The target was a RiboL-PSP-HEPN domain-containing protein from Azospirillaceae.

Target sequence: MTLFTDILLAHATADQVMFDHIRQALDAGDDTRLQELNLMSEVNDNAYCFLLFARFEAAIKARSQQVISAMRCQAQGPERRAWDVVSHDGLYFLNHVALLTDKGGSDYRDIQELYKDRNAIAHGRFAETKPNVPAIAAKLSGILSRLEGIP

Starting minibinder sequence: VSENMSPKNKKELRRLERLRELKLEHTQAQIQYEEGLEEIARTGSDKLAELNAYYEAEFAEIEKEEAEAND

Structure prediction before any mutation:
């Protein structure tokens, strides 16, 4: 089961269609249409960036829940009660990330920065720079391969 | 047709085509990576299932021999 393959295939198809239209506008010298297409291209890349991050969030949460379950099974007394609180009350996303990464490390900071873009998109804005969808997928895959807390 | 395109637009098109090609290569590499990871996981799971079945059969035979020895 591949995490990003279907998203990447869909994005590549849409990106090809967008490129074909942009080529036509450039050939025609249609600057108004080109501006419209550039905006549509940016909307498209932001949408796929959001989808990639949604899959990443689900993977992070699943890994974090595995850690929480393992710790609850191993712990006793006050430690178990602390893990029971974590399990029952739930965690915000960056708390899940902090469980699986070194909070002082570069992976945590990279996730924080990408999460800022995800939140911008969720509030109807664009990422600060136009997302490079396959590069973002590669970065998120790398982070997932380095996650801590689970053997 | 592209011969009638302004020099500015021809330069922009070449830039966009190169970017498109690089993105496609990156996409293909990422997909190949993910498919490779899935193949490794599937192969490992198959091997573990084979080992578990073997050991389960061996333990059952040991229990059978112990029961016969106690008769």
């Amino acid at each position: 089961m591949t995490l990003f393959t279907d998203i990447l295939l869909a994005h590549a198809t849409a990106d090809q269609v967008m490129f074909d239209h942009i080529r036509q506008a450039l050939d025609a010298g249609d600057d108004t249409r080109l501006q419209e297409l550039n905006l549509m291209s940016e909307v498209n890349d932001n949408a796929y960036c959001f989808l990639l991050f949604a899959r990443f969030e689900a993977a992070i949460k699943a890994r974090s829940q595995q850690v929480i379950s393992a710790m609850r099974c191993q712990a006793q007394g006050p430690e178990r009660r602390a893990w029971d609180v974590v399990s029952h009350d739930g965690l915000y996303f960056l708390n899940h990330v902090a469980l699986l990464t070194d909070k002082g490390g570069s992976d945590y900071r990279d996730i924080q920065e990408l999460y800022k873009d995800r939140n911008a998109i969720a509030h109807g804005r664009f990422a600060e720079t136009k997302p490079n969808v396959p590069a973002i997928a590669a970065k998120l895959s790398g982070i997932l391969s380095r996650l801590e807390g689970i053997p | 047709v592209s011969e009638n395109m302004s020099p500015k637009n021809k330069k922009e098109l070449r830039r966009l085509e190169r970017l498109r090609e690089l993105k496609l290569e990156h996409t293909q590499a990422q997909i190949q990576y993910e498919e490779g990871l899935e193949e490794i996981a599937r192969t490992g799971s198959d091997k573990l299932a084979e080992l578990n079945a073997y050991y389960e059969a061996e333990f059952a035979e040991i229990e059978k021999e112990e029961a016969e020895a106690n008769d």

All structures and binding outcomes described here were computed predictions, not measurements.

The first design introduced His26Phe+Ile40Val+Leu48Lys into the binder. His26, in the first helix, lay against target Pro134, Ala135 and Ala138, while Ile40 and the second-helix Leu48 made no lasting contact. Carrying these mutations, the binder probably bound no differently from the starting design, which remained the current lead. Phe26 met the same three residues, suggesting that either ring suited this nonpolar patch.

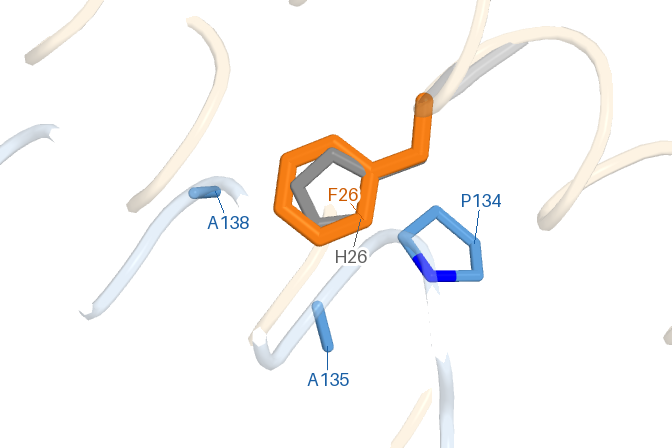
His26Phe near target Pro134, Ala135 and Ala138, with the old side chain gray, the new one orange and target residues blue. Each close-up shows one of several predicted models, with close polar atoms joined by dashes; some don't hold up in repeat predictions, and the text doesn't count them.

Glu38Gln neutralized a first-helix residue that had no stable partner on the target. In silico, affinity was on par with the current lead. Gln38 reached target Met1, apparently to little effect.

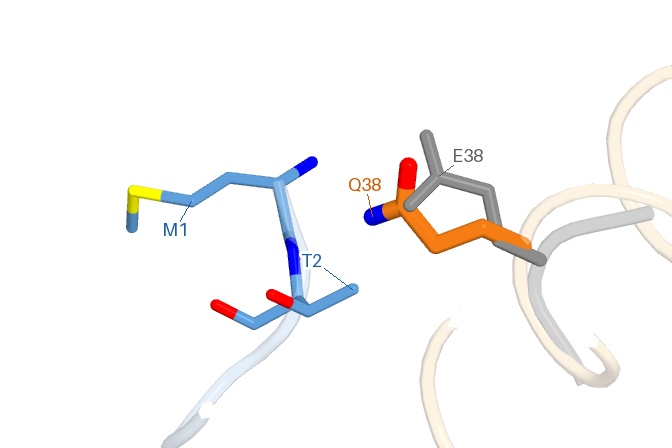
Glu38Gln with target Met1 and Thr2.

Asn9Gln+Glu12Trp+His26Thr+Glu38Tyr spanned the first helix. Binder Asn9 and Glu12 had rested on target Leu26, with Asn9 also hydrogen-bonding to its backbone; binder His26 had covered the Pro134 patch, and Glu38 had been free. The predicted effect on affinity was detrimental. The variant could not be placed reliably, so no single mutation could be blamed.

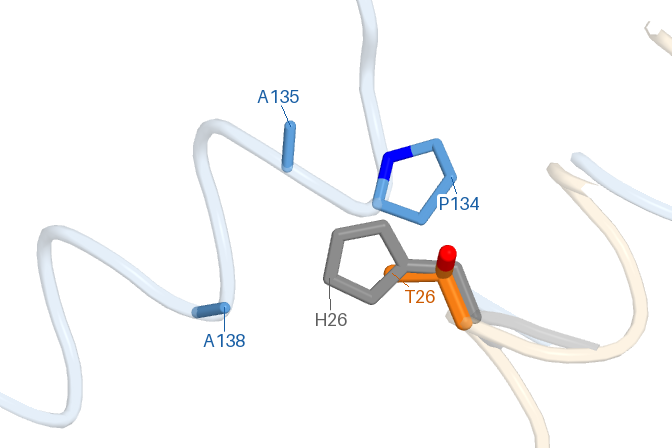
His26Thr with target Pro134, Ala135 and Ala138.

Glu34Asp shortened a first-helix side chain that touched target Thr2 and Phe4 and hydrogen-bonded to the backbone of Leu3, Phe4 and Thr5 and to the Thr5 side chain. The mutation left the modelled hold on the target looser than the current lead's. No dependable pose emerged. Aspartate may have kept the cost of placing a charge at the interface while falling short of those partners.

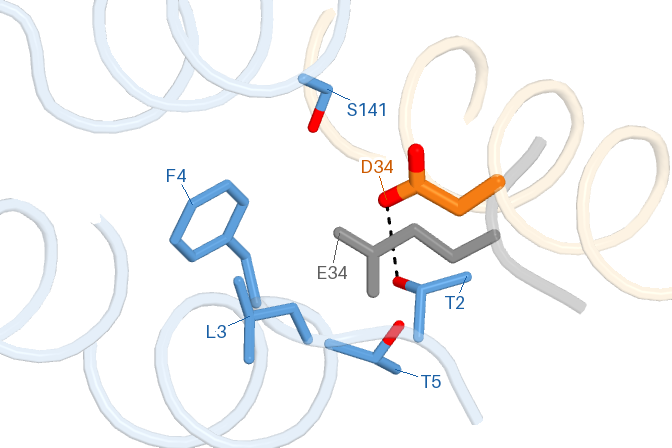
Glu34Asp with target Thr2, Leu3, Phe4 and Thr5.

Glu35Phe replaced the neighbouring glutamate, which only grazed target Thr2. With it, the binder was probably neither stronger nor weaker than the current lead. Phe35 settled on target Thr2 and Thr5, and binder Glu38 reached Thr2, but binder Met5 lost contact with target Leu26.

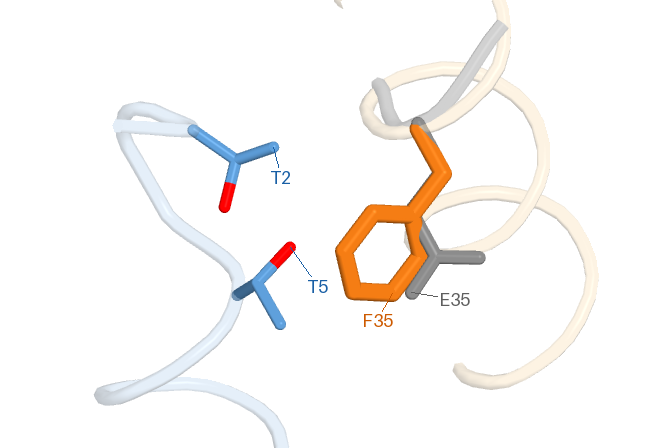
Glu35Phe with target Thr2 and Thr5.

Thr27Trp enlarged a residue midway along the first helix that sat against target Leu8. Computed affinity declined relative to the current lead. The binding geometry was uncertain, but the indole plausibly needed more room than the site offered.

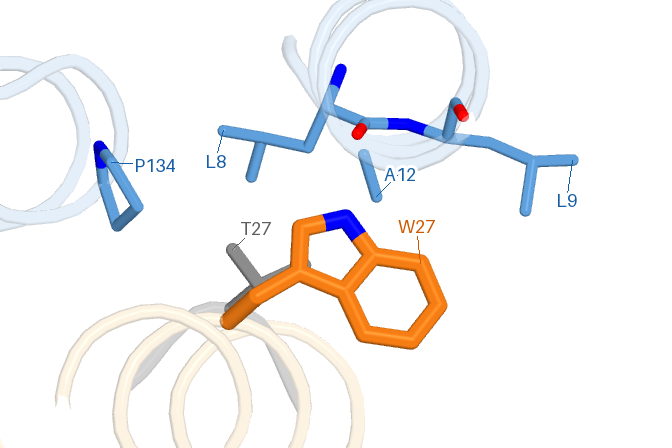
Thr27Trp with target Leu8, Leu9, Ala12 and Pro134.

In Arg20Gln+Ile40Val+Leu48Lys, only the first-helix Arg20 had previously held a contact, with target Phe19. The expected effect on affinity was beneficial, and this design became the current lead. Gln20 kept the Phe19 contact and added hydrogen bonds to target Asp15 and Gln16, while Val40 and Lys48 stayed unengaged. Those two had also brought no gain alongside His26Phe, so the glutamine amide, which can both donate and accept hydrogen bonds, was the likeliest contributor, although it was never tested alone.

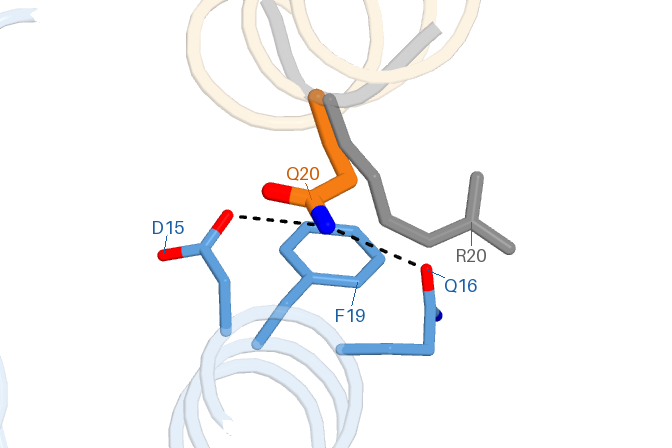
Arg20Gln with target Asp15, Gln16 and Phe19.

Ala41Lys added a charge late in the first helix, where alanine had made no persistent contact. It left the predicted hold as it was, and the current lead stood. Lys41 formed a salt bridge with target Glu148, perhaps too exposed to water to contribute much.

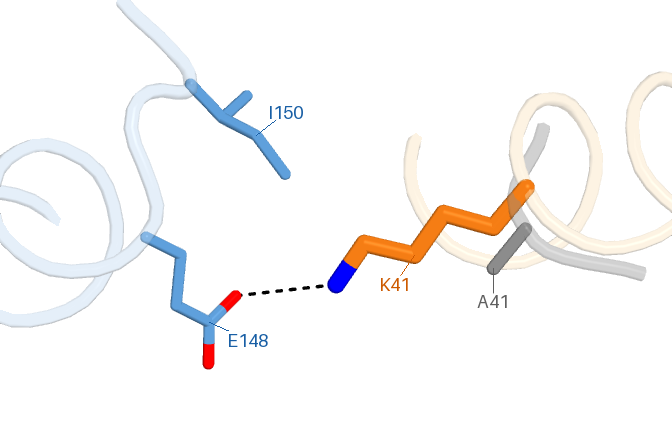
Ala41Lys with target Glu148 and Ile150.

Glu63Leu altered a second-helix residue that did not engage the target. Carrying it, the binder was probably no different in strength from the current lead. Leucine likewise found no partner.

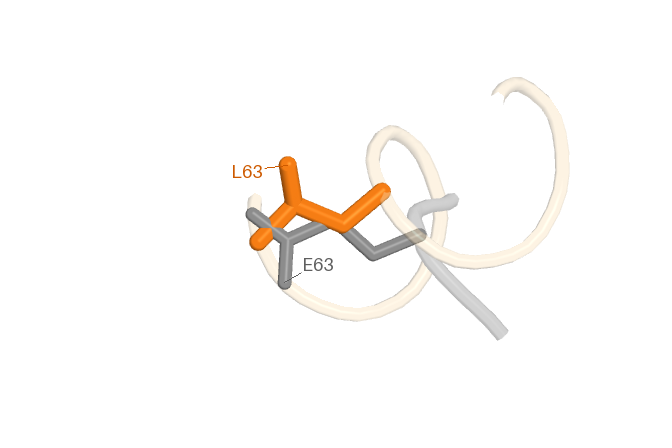
Glu63Leu, with the old binder laid onto the new pose and no target residue close enough to draw.

Gln20Thr+His26Ile+Thr27Ile changed the residues facing, respectively, target Asp15, Gln16 and Phe19; Pro134 and Ala135; and Leu8. In silico, affinity fell far below that of the current lead. No trustworthy pose was obtained. Loss of the Gln20 hydrogen bonds and the poor helix-forming tendency of additional beta-branched residues were both possible causes.

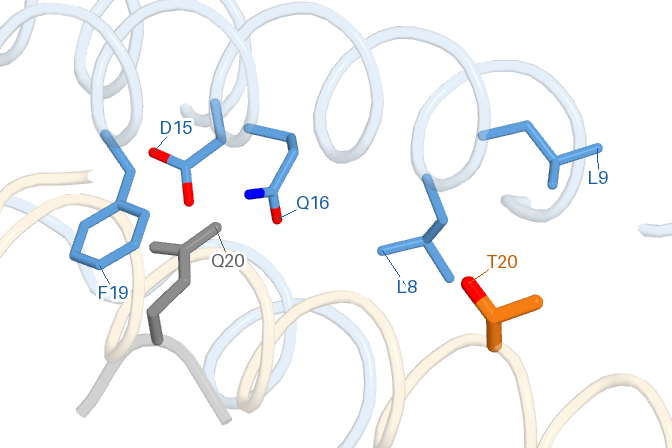
Gln20Thr, with the variant laid onto the earlier pose, near target Asp15, Gln16 and Phe19.

Glu34Tyr put an aromatic ring in place of the glutamate that touched target Thr2 and Phe4 and hydrogen-bonded to Phe4 and Thr5. The computed effect on affinity was beneficial, and the mutation was carried forward. Tyr34 still lay against Thr2 and Phe4 but bonded to target Ser141 instead. Binder Phe59 also gained target Ala138 and binder Glu66 bonded to target Asn132, while binder Ile31 lost target Leu8. The benefit may therefore have come partly from closer engagement of the second helix.

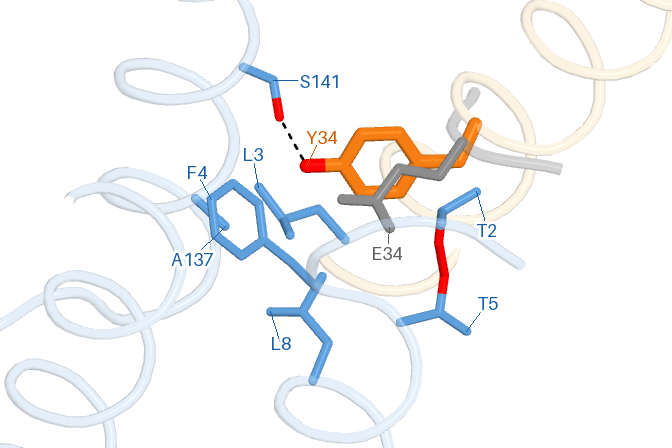
Glu34Tyr with target Thr2, Phe4, Thr5 and Ser141.

Glu17Trp+Gln20His+Lys48His replaced two residues resting on target Phe19, of which Gln20 also bonded to Asp15 and Gln16, and a lysine that brushed target Ser145. Together they left the modelled hold far looser than the current lead's. Without a reliable pose, crowding around Phe19 and loss of the glutamine's bonds remained conjectures.

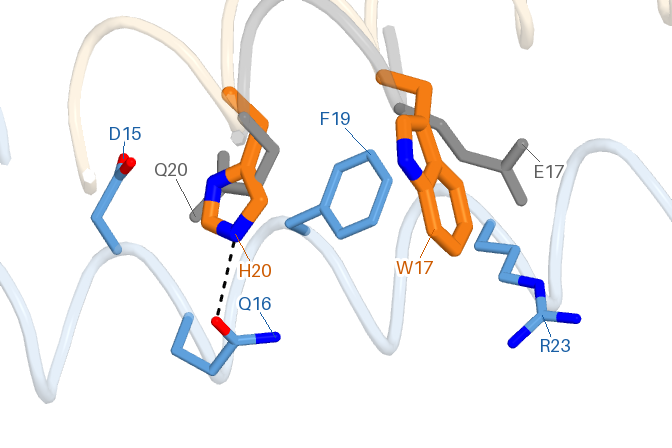
Gln20His and Glu17Trp with target Asp15, Gln16, Phe19 and Arg23.

Ala41Lys was then applied to the current lead with its Tyr34, where Ala41 still lacked a regular contact. Carrying it, the binder was probably weaker. Lys41 formed no salt bridge this time. Binder Gln30 exchanged its bond to target Ser141 for one to the Pro134 backbone, binder Lys23 moved from near target Lys130 onto Pro134, and binder Phe59 left target Ala138. These mixed changes did not clearly explain the decline.

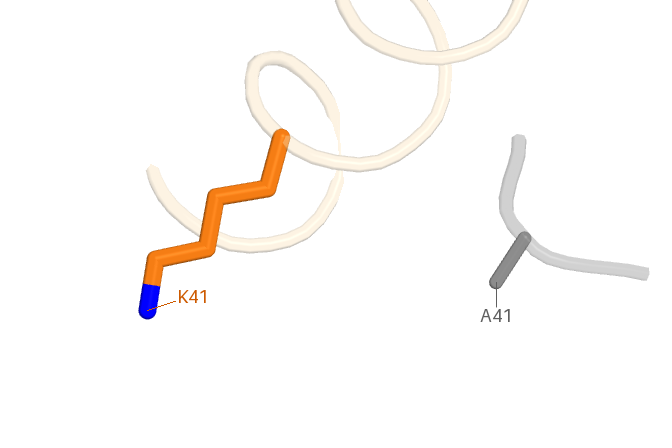
Ala41Lys, with the old binder laid onto the new pose and no target residue within drawing range.

Tyr34Val removed the ring that touched target Thr2 and Phe4 and the hydroxyl bonded to Ser141. Computed affinity matched that of the current lead, which was retained. The pose shifted: Val34 met target Met1, binder Lys23 and Gln30 engaged target Pro134, and binder Phe59 moved from target Ala138 to Asn132. This rearrangement may have compensated for the missing ring.

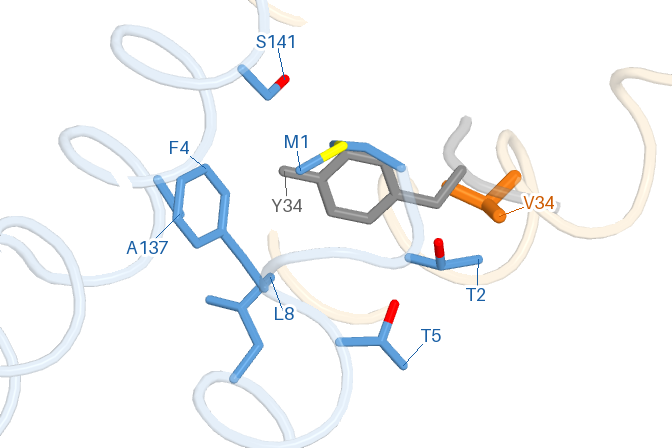
Tyr34Val with target Met1, Thr2, Phe4 and Ser141.

Glu66Met replaced a second-helix glutamate hydrogen-bonded to target Asn132. The predicted effect on affinity was strongly beneficial, making this the current lead. Met66 only skimmed Asn132, binder Gln30 switched from target Ser141 to the Pro134 backbone, and binder Lys23 no longer sat near the like-charged target Lys130. Both distant changes had also appeared in designs that did not improve, so the contacts explained little. Removing a charge that was costly to desolvate may have helped.

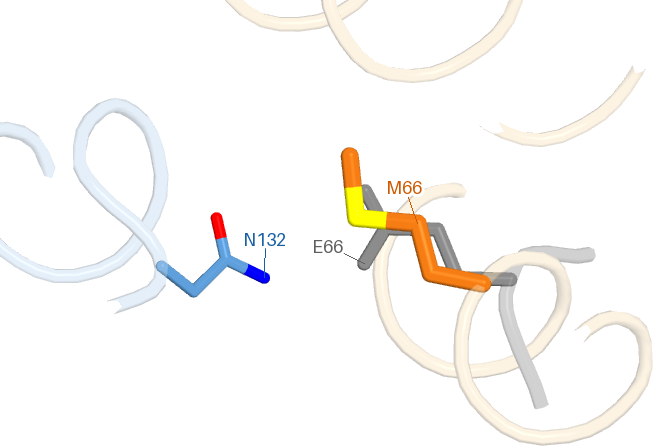
Glu66Met with target Asn132.

His26Phe was next tested alone, at a stage when the histidine lay against only target Pro134. It left the expected hold unchanged and was not kept. Phe26 covered target Pro134, Ala135 and Ala138, binder Ile31 gained target Thr5, and a Gln30 hydrogen bond moved from the backbone of target Ala138 to that of Ala137. Again, either ring seemed adequate.

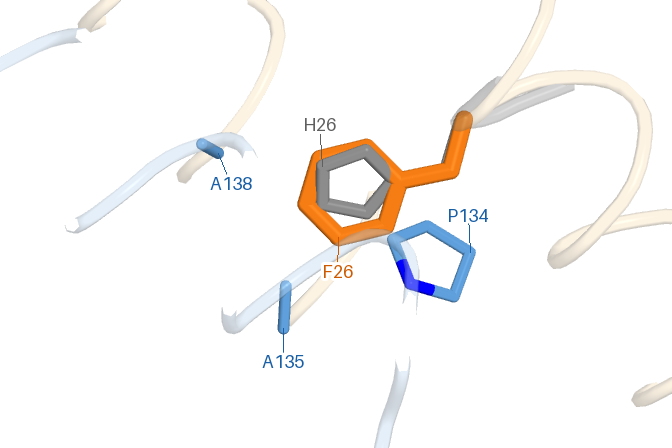
His26Phe with target Pro134, Ala135 and Ala138.

His26Phe+Tyr33Arg+Tyr34Glu+Glu63Leu involved both helices. His26 had touched target Pro134, and Tyr33 had lightly contacted target Ser141, Gly142 and Ser145. Tyr34 had lain on target Phe4, Leu8 and Ser141, and Glu63 on target Ala135. Carrying all four mutations, the binder was probably stronger than the current lead, which it replaced. Phe26 covered the whole Pro134 patch, Arg33 bonded to the backbone of target Ala138, and Glu34 restored its network with target residues Thr2 to Thr5. Leu63 only grazed target Asn132 and Ala135. Binder Gln30 returned to target Ser141, and Ile31 gained target Thr5 and Leu8. Arg33 was the only residue not tried before, but it was not isolated, and the gain may have depended on the combination.

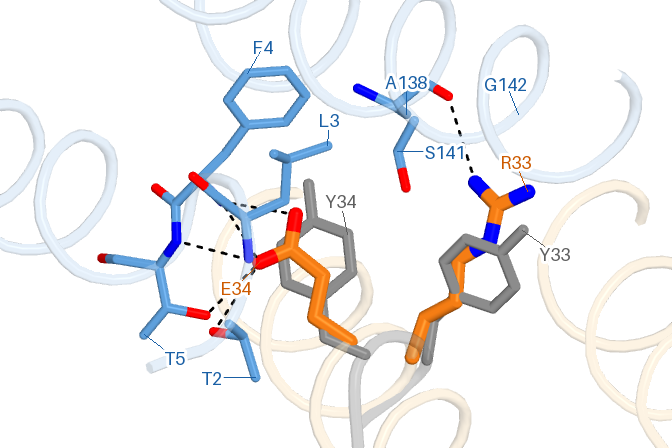
Tyr34Glu and Tyr33Arg with target Thr2, Leu3, Phe4, Thr5, Ala138 and Ser141.

Gln30Asn shortened a first-helix residue that touched target Leu8, Ala137 and Ala138 and bonded to Ser141. In silico, affinity was level with the current lead, and glutamine stayed. Asn30 retained Leu8 and Ala138 and bonded to the backbone of target Pro134 and Ala138, apparently an even trade, although binder Ile31 lost Leu8.

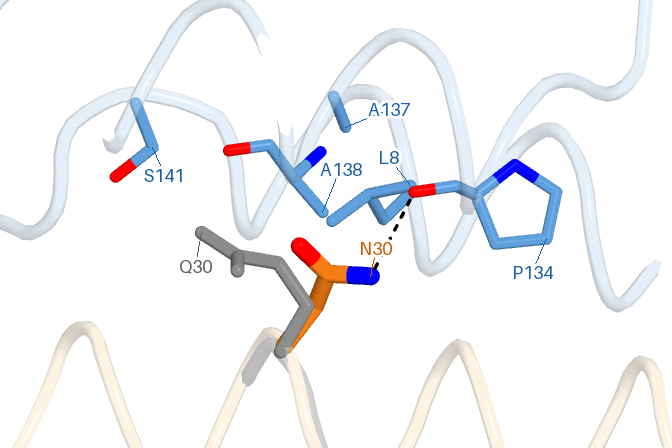
Gln30Asn with target Leu8, Pro134, Ala137, Ala138 and Ser141.

Arg33Asp+Glu35Ala+Glu38Leu reversed the charge of the residue bonded to target Ala138 and replaced two glutamates at the fringe of target Thr2, Glu38 also brushing Met1. The predicted effect on affinity was severely detrimental relative to the current lead. Asp33 scarcely reached target Ser141, Ala35 still grazed Thr2, and Leu38 had no lasting contact. Binder Glu34 lost its bond to target Leu3, binder Lys48 lost target Ser145, and binder Lys23 approached target Lys130. Aspartate cannot donate a hydrogen bond to a backbone carbonyl as arginine can, which may have contributed, but the three mutations were not separated.

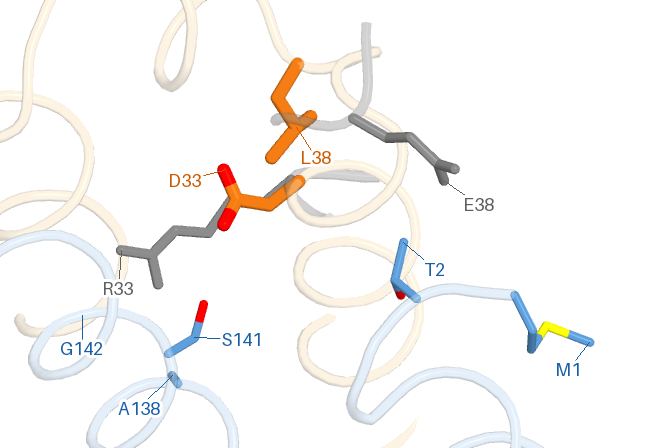
Arg33Asp and Glu38Leu with target Met1, Thr2, Ala138, Ser141 and Gly142.

The best design overall carried Arg20Gln+His26Phe+Tyr33Arg+Ile40Val+Leu48Lys+Glu63Leu+Glu66Met, with Glu34 restored. It was predicted to bind far better than the starting design, through a confidently modelled interface.

Final sequence: VSENMSPKNKKELRRLERLQELKLEFTQAQIQREEGLEEVARTGSDKKAELNAYYEAEFAEILKEMAEAND

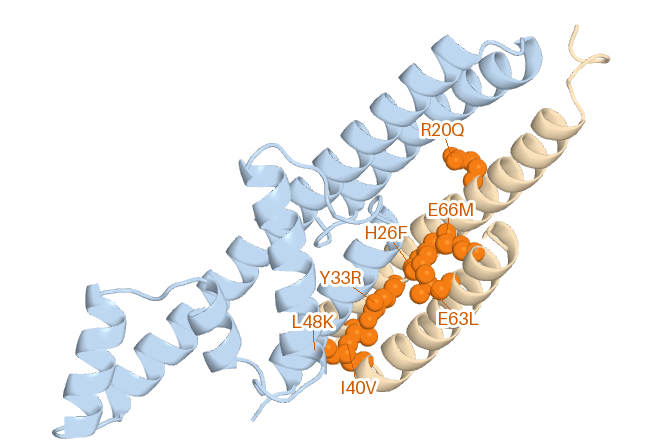
The final complex, with the target pale blue, the binder pale orange and side chains differing from the start as orange spheres.

Overall, the predictions favored a binder whose first helix carried most of the interface. At one end, binder Met5, Asn9, Glu12 and Leu13 gathered around target Leu26, and Glu17 lay on target Phe19 while pairing with Arg23. In the middle, the preferred designs had glutamine at position 20 for target Asp15 and Gln16, lysine at 23 for Asp15, a histidine or phenylalanine ring at 26 for the Pro134 patch, a compact threonine at 27, an amide at 30, and isoleucine at 31 against target Thr5, Leu8 and Leu9. Further along, the best combination placed a hydrogen-bond donor, arginine, at 33 and glutamate at 34, although tyrosine and valine also served at 34 through different contacts. On the second helix, binder Lys48, Asn52 and Glu56 met the polar group of target Ser145, Arg146 and Glu148, Phe59 covered target Ala138, and methionine was strongly favored over glutamate at 66.

The predictions disfavored tryptophan at binder position 27, aspartate at 34, and the combinations that replaced Gln20 or Arg33 or put a beta-branched residue at 26. Extra peripheral contacts from positions 35, 38 and 41 brought no predicted benefit, and lysine at 41 was unfavorable in one background.